# Minibinder variants against an AsnC/Lrp domain protein

The target was the transcription regulator AsnC/Lrp ligand binding domain-containing protein from Actinomycetota.

Target sequence: MLTAFVLISADVHSIPETAQAVADIDGVTEVYSCAGDVDVIAKIRVRDHDAIAEVVTNRINRLQGVTHTTTHIAFRSYASKETEAGFSVGE

Starting binder sequence: SVEIKVKELPGFIFLTFKWRGRPMYVVLVLDKGGNISRVEMEVAAQDINNPKVQRVANEIMDEVEADYERYGEFDFNRIVRIIKKVVDQ

Modelled complex:
Amino acid sequence: MLTAFVLISADVHSIPETAQAVADIDGVTEVYSCAGDVDVIAKIRVRDHDAIAEVVTNRINRLQGVTHTTTHIAFRSYASKETEAGFSVGE
Amino acid sequence: SVEIKVKELPGFIFLTFKWRGRPMYVVLVLDKGGNISRVEMEVAAQDINNPKVQRVANEIMDEVEADYERYGEFDFNRIVRIIKKVVDQ
């Protein structure tokens, strides 16, 4: 499984319709909009790179009102850890 | 010196930069308190299998992880300095 983010630029008057249409696409797991701004961000989870191209090229880019997209694939991540209250044992 | 562009979105910050003309991205995921809770290296789809890009991406993330282990928290300015250090080599 691949996780990717698609940054979507859309006409300002069509942002709610664009966000909803993107949310309905198979492979799109999350949709974010800025706080009242024009940008839509889609998180997608798909099997392979061909599926990324299918979602972006054949679905998102075909939506009326979409003017530009940029696709980034998650490569590696690191999350903060809660340090359990414990004593370090000396070497 | 590499230029890092910052884009703030709800719940995360995108750091955009280039290495050898190739776009690269670091996503800082924020918790509800506005603290960085996760750092994610992202690469352009055409570069995901490029071993030279993978090496640089791994170098950045190795240093981010070591920095977190040393200080107990993620820090925006230190992460920016790590990116610049690795990219400008």

All structures and outcomes here were computed from models of the binding interface, not measured.

Mutant 1. The starting design, as the first incumbent, received aspartate in place of Phe14, a strand 2 residue that grazed the target's Ile41 and His72. The edit was predicted to diminish binding and was dropped. Asp14 made no lasting contact with the target. A short, charged side chain probably suited this largely nonpolar patch less well than even a loosely seated ring.

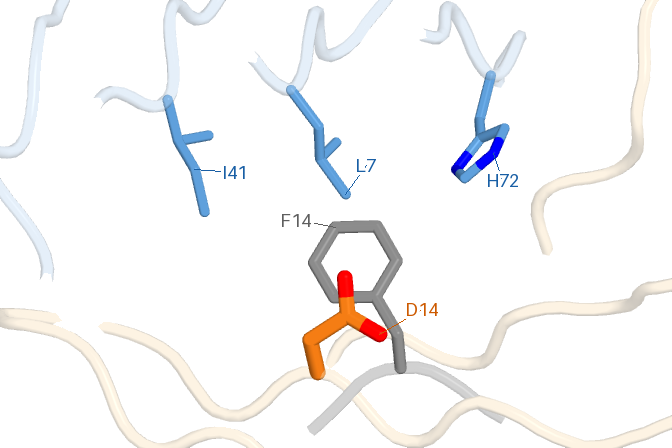
Aspartate (orange) in place of binder Phe14 (gray), with target Leu7, Ile41 and His72 in blue. In every panel, a dashed line is a polar contact in that particular model; the text goes by what most predictions agree on, which may be fewer bonds.

Mutant 2. Helix 1 of the binder took leucine in place of Glu65, which had formed a salt bridge with target Arg76 and rested against target Tyr78. Predicted binding was about the same, so the incumbent stayed. Leu65 still met Tyr78 but could not pair with the arginine, and binder Glu69 lost its hydrogen bond to Tyr78. These polar contacts appeared to be dispensable.

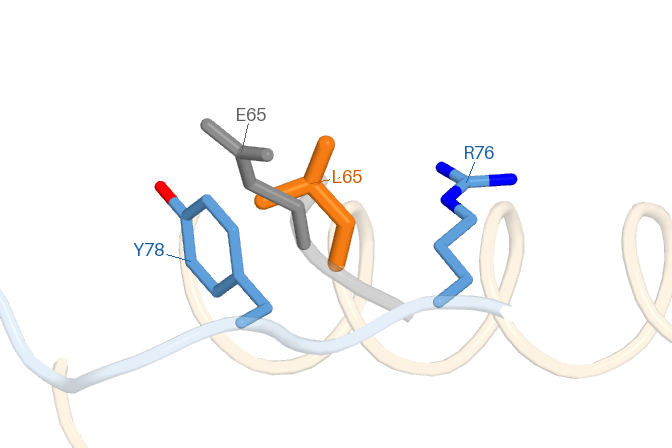
Leucine in place of binder Glu65, with target Arg76 and Tyr78.

Mutant 3. The edit was leucine in place of Pro10, a binder loop residue in marginal contact with target Cys34. It was set aside because it was predicted to diminish binding. Leu10 only brushed target Tyr32; elsewhere, binder Lys7 gained a salt bridge to target Asp37 and binder Arg38 left target Ser77. These shifts did not clearly explain the result, though proline's rigidity may have helped shape the loop.

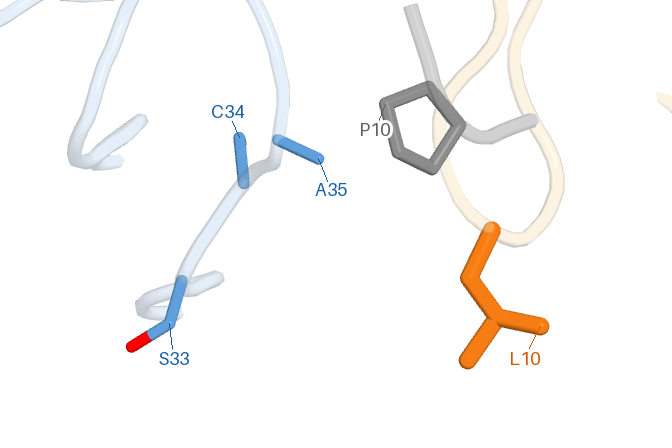
Leucine in place of binder Pro10, beside target Ser33, Cys34 and Ala35.

Mutant 4. This binder carried lysine in place of Ala57, whose methyl group on helix 1 lay against target Phe75. The edit was predicted to diminish binding sharply and was not kept. The binder could not be placed reliably on the target, so its new contacts were unknown. One plausible cause was the cost of burying a charge beside the aromatic ring.

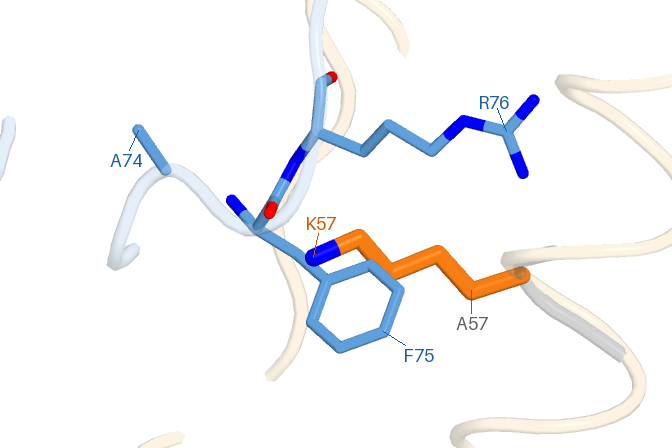
Lysine in place of binder Ala57, with the mutant overlaid on the incumbent's pose near target Ala74, Phe75 and Arg76.

Mutant 5. On binder strand 4, tyrosine went in place of Glu40, which had touched the target's Ala74 and Ser77. Modelled binding hardly moved, and the glutamate was retained. Tyr40 held those contacts and reached target Thr3, while binder Met41 stopped packing against target Phe75. The gain and the loss may have cancelled.

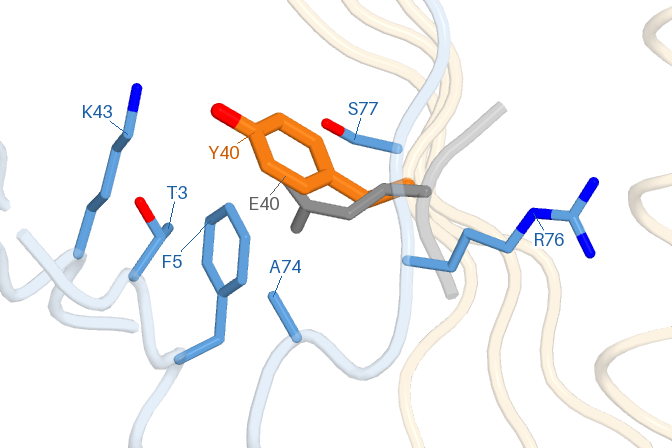
Tyrosine in place of binder Glu40, among target residues including Thr3, Ala74 and Ser77.

Mutant 6. Leucine was tried in place of Phe74, a binder loop residue lying across the target's Tyr78, Ala79 and Ser80. This was predicted neither to boost nor to diminish binding, and the incumbent stood. Leu74 reached only Ser80, and binder Glu69 lost its polar links to target Tyr78 and Lys81. New contacts from binder Lys5 to target Asp37 and binder Ala45 to target Thr71 possibly compensated.

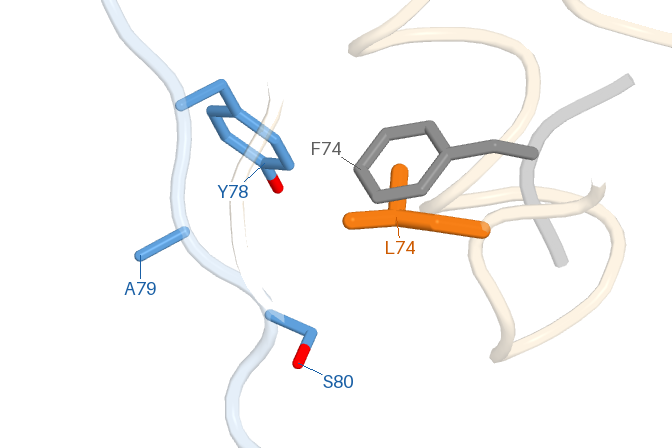
Leucine in place of binder Phe74, with target Tyr78, Ala79 and Ser80.

Mutant 7. The binder had glutamate in place of Asp62, a helix 1 residue salt-bridged to target Arg76. With predicted binding essentially level, the edit was not adopted. Glu62 kept the charge but only skimmed Arg76, and binder Asn58 lost a backbone hydrogen bond to that arginine. The longer acid seemed to fit the bridge less well, at little overall cost.

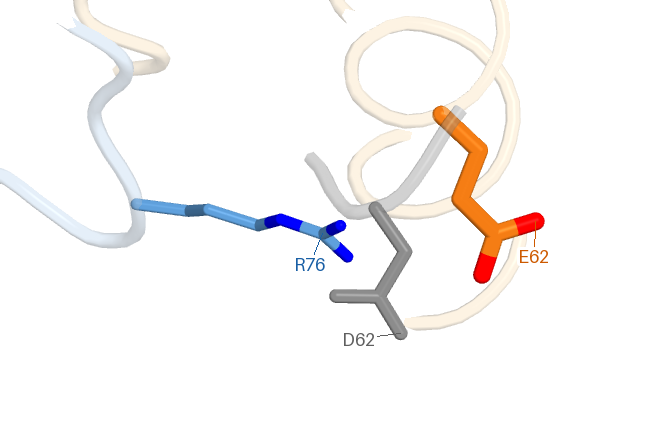
Glutamate in place of binder Asp62, next to target Arg76.

Mutant 8. Methionine was put in place of binder Ala57, the small helix 1 neighbour of target Phe75. Computed binding roughly matched that of the incumbent, which remained. Met57 lay against Phe75, while binder Ile48 lost touch with that ring and binder Met61 reached target Tyr78. Since a long nonpolar side chain was tolerated, lysine's problem in mutant 4 was more likely charge than size.

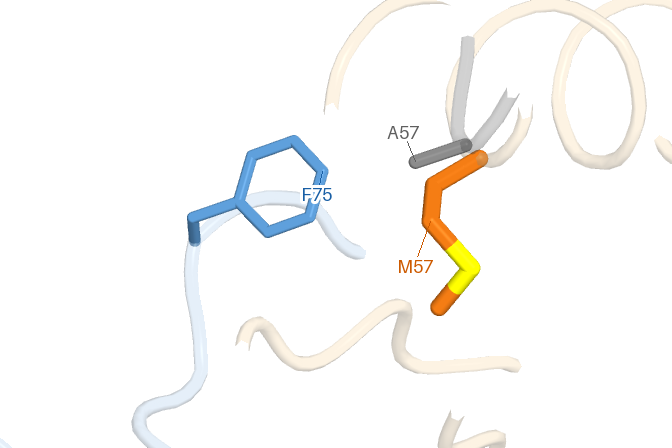
Methionine in place of binder Ala57 beside target Phe75, with the incumbent overlaid on the mutant's pose.

Mutant 9. Binder helix 1 received tryptophan in place of Asn58, which had leaned on target Phe75 and hydrogen-bonded to target Arg76, partly through backbone atoms. The tryptophan was predicted to diminish binding and was discarded. Trp58 packed against both residues, but the hydrogen bonds were gone. Their loss, the ring's bulk, or both could have been responsible.

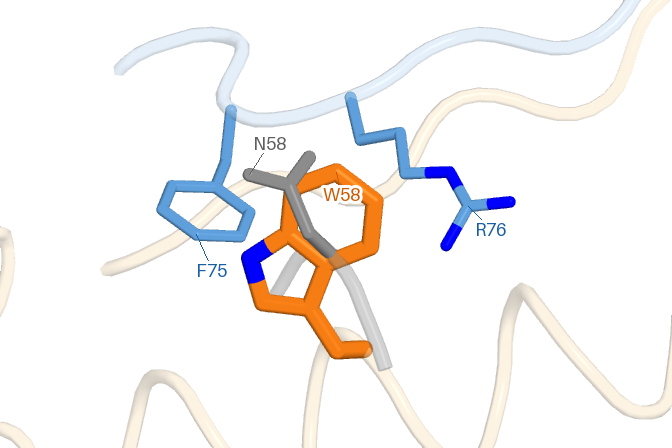
Tryptophan in place of binder Asn58, with target Phe75 and Arg76.

Mutant 10. Threonine stood in place of Tyr68, which from binder helix 1 had contacted target Tyr78 and Ser80 and hydrogen-bonded to the backbone of target Lys81. Little change in binding was predicted, and the incumbent held. Thr68 kept only the Tyr78 contact, while binder Tyr25 picked up target Leu7. The long reach of Tyr68 was apparently not essential.

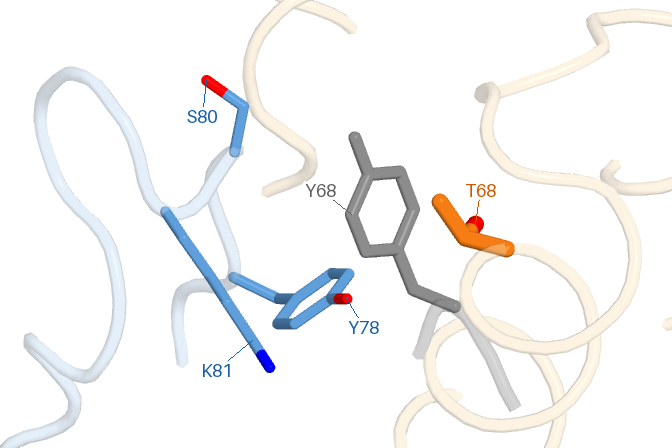
Threonine in place of binder Tyr68, with target Tyr78, Ser80 and Lys81.

Mutant 11. Binder strand 1 took isoleucine in place of Lys7, which had no consistent partner on the target. The edit left predicted binding about where it was and was not carried forward. Ile7 settled against target Ile41, and binder Lys5, Pro23 and Tyr25 gained contacts with target Asp37, His72 and Leu7, respectively. Binder Glu40 drew away from target Ala74. The contacts did not explain why these gains brought no clear benefit.

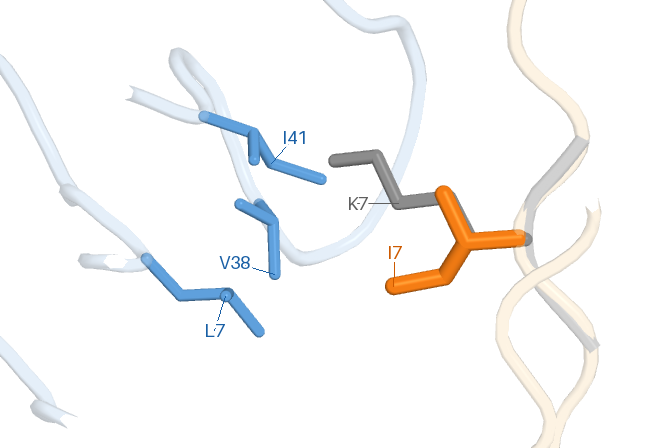
Isoleucine in place of binder Lys7 near target Leu7, Val38 and Ile41, with the incumbent overlaid on the mutant's pose.

Mutant 12. The edit was glutamine in place of binder Tyr68, the helix 1 partner of target Tyr78, Ser80 and Lys81. Binding was expected to be much the same, so tyrosine stayed. Gln68 touched Tyr78 and Ser80 and hydrogen-bonded to Tyr78, as binder Glu69 lost its own bond to that residue. Together with mutant 10, this suggested a tolerant position that did not need the bond to Lys81.

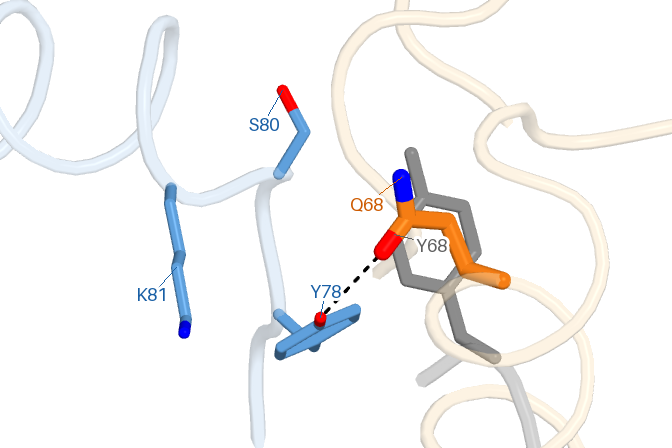
Glutamine in place of binder Tyr68, with target Tyr78, Ser80 and Lys81.

Mutant 13. This binder had tyrosine in place of Glu42, a strand 4 residue set among the target's Phe5, His72, Ile73 and Ala74. The edit was predicted to boost binding, and the mutant became the incumbent. Tyr42 kept those neighbours and added target Ala4, while binder Lys5, Pro23 and Tyr25 made the same gains as in mutant 11. An aromatic ring probably suited this mostly nonpolar site better than a carboxylate, which is costly to remove from water.

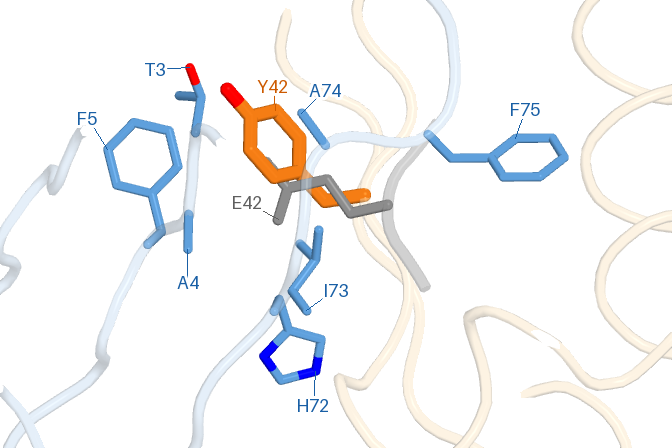
Tyrosine in place of binder Glu42, among target residues including Ala4, Phe5, His72, Ile73 and Ala74.

Mutant 14. With Tyr42 present, the binder again received isoleucine in place of Lys7, which in this incumbent hydrogen-bonded to the backbone of target Ala35. A boost in binding was predicted, and the double mutant took over. Ile7 traded that bond for packing against target Ile41; binder Tyr25 gained target Phe5, and binder Pro23 left target His72. Because Ile7 had also met Ile41 in mutant 11, its benefit seemed to depend on Tyr42, perhaps through a better seating of the binder's sheet.

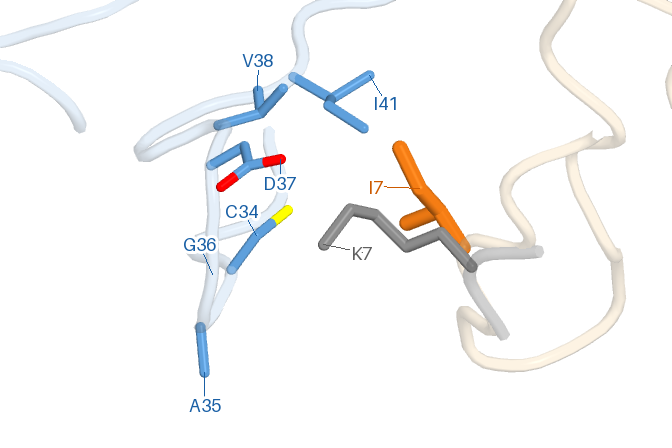
Isoleucine in place of binder Lys7, near target residues including Ala35, Asp37, Val38 and Ile41.

Mutant 15. On binder strand 3, leucine went in place of Tyr25, which by then lay against target Phe5, Leu7 and His72. Leucine was predicted to boost binding and joined Tyr42 and Ile7 in the incumbent. Leu25 retained Phe5 and His72, while binder Ile7, Pro23 and Val27 newly reached target Val38, Thr70 and Phe5, respectively. Binder Phe12 lost target Tyr32, and binder Ile48 lost target Phe75. The smaller side chain may have let the sheets fit together more closely.

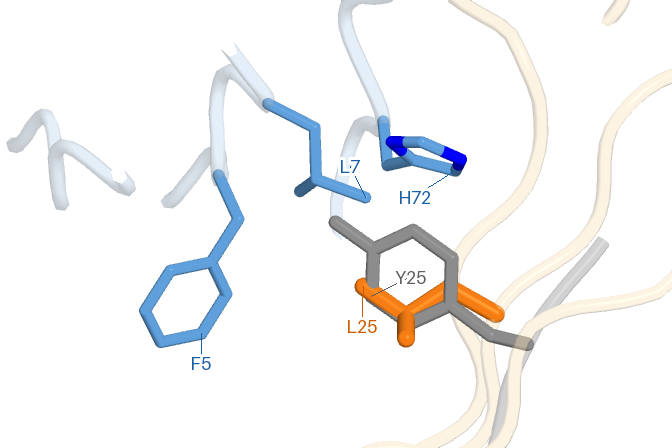
Leucine in place of binder Tyr25, with target Phe5, Leu7 and His72.

Mutant 16. Glutamine was tried in place of binder Asn58, which still touched target Phe75 and hydrogen-bonded to target Arg76. The prediction showed no appreciable change in binding, and the incumbent was kept. Gln58 held Phe75 but lost the hydrogen bonds, while binder Tyr42 reached target Thr3 and binder Tyr68 packed against target Lys81. Lost hydrogen bonds alone therefore seemed unlikely to explain mutant 9, where bulk may have mattered more.

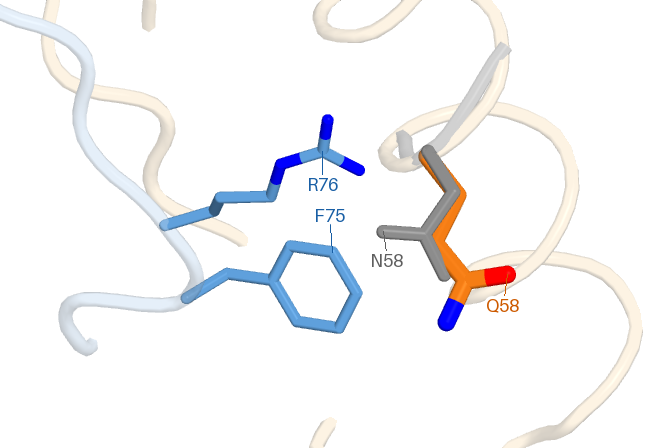
Glutamine in place of binder Asn58, with target Phe75 and Arg76.

The best design overall was mutant 15, with isoleucine in place of Lys7, leucine in place of Tyr25 and tyrosine in place of Glu42. Together these edits were predicted to boost binding greatly over the start, and the interface was modelled with confidence.

Final binder sequence: SVEIKVIELPGFIFLTFKWRGRPMLVVLVLDKGGNISRVEMYVAAQDINNPKVQRVANEIMDEVEADYERYGEFDFNRIVRIIKKVVDQ

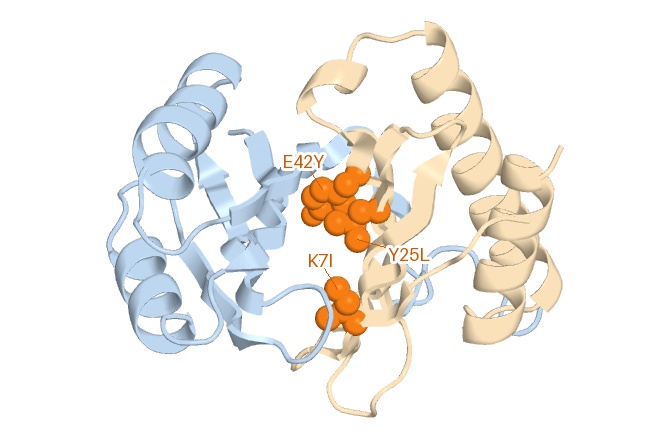
The final complex, with the target pale blue, the binder pale orange and the side chains that differ from the start as orange spheres.

The predictions favored a binder whose strand 4 and following loop, from Ser37 to Ala45, paired backbone to backbone with the target between Thr71 and Ser80. They also favored uncharged packing over the target's Phe5, Val38, Ile41 and His72: an aromatic ring at binder position 42, leucine at 25, phenylalanine at 14 and, once Tyr42 was present, isoleucine at 7.

Binder helix 1 covered target Phe75, Arg76 and Tyr78. There the models preferred a nonpolar residue at binder position 57, either alanine or methionine, and a modest amide at 58. The salt bridges from binder Asp62 and Glu65 could each be lost singly, and binder positions 40, 68 and 74 tolerated the replacements tried. The binder edits to avoid, by these predictions, were aspartate at 14, leucine in place of Pro10, tryptophan at 58 and, above all, lysine at 57 beside the target's Phe75.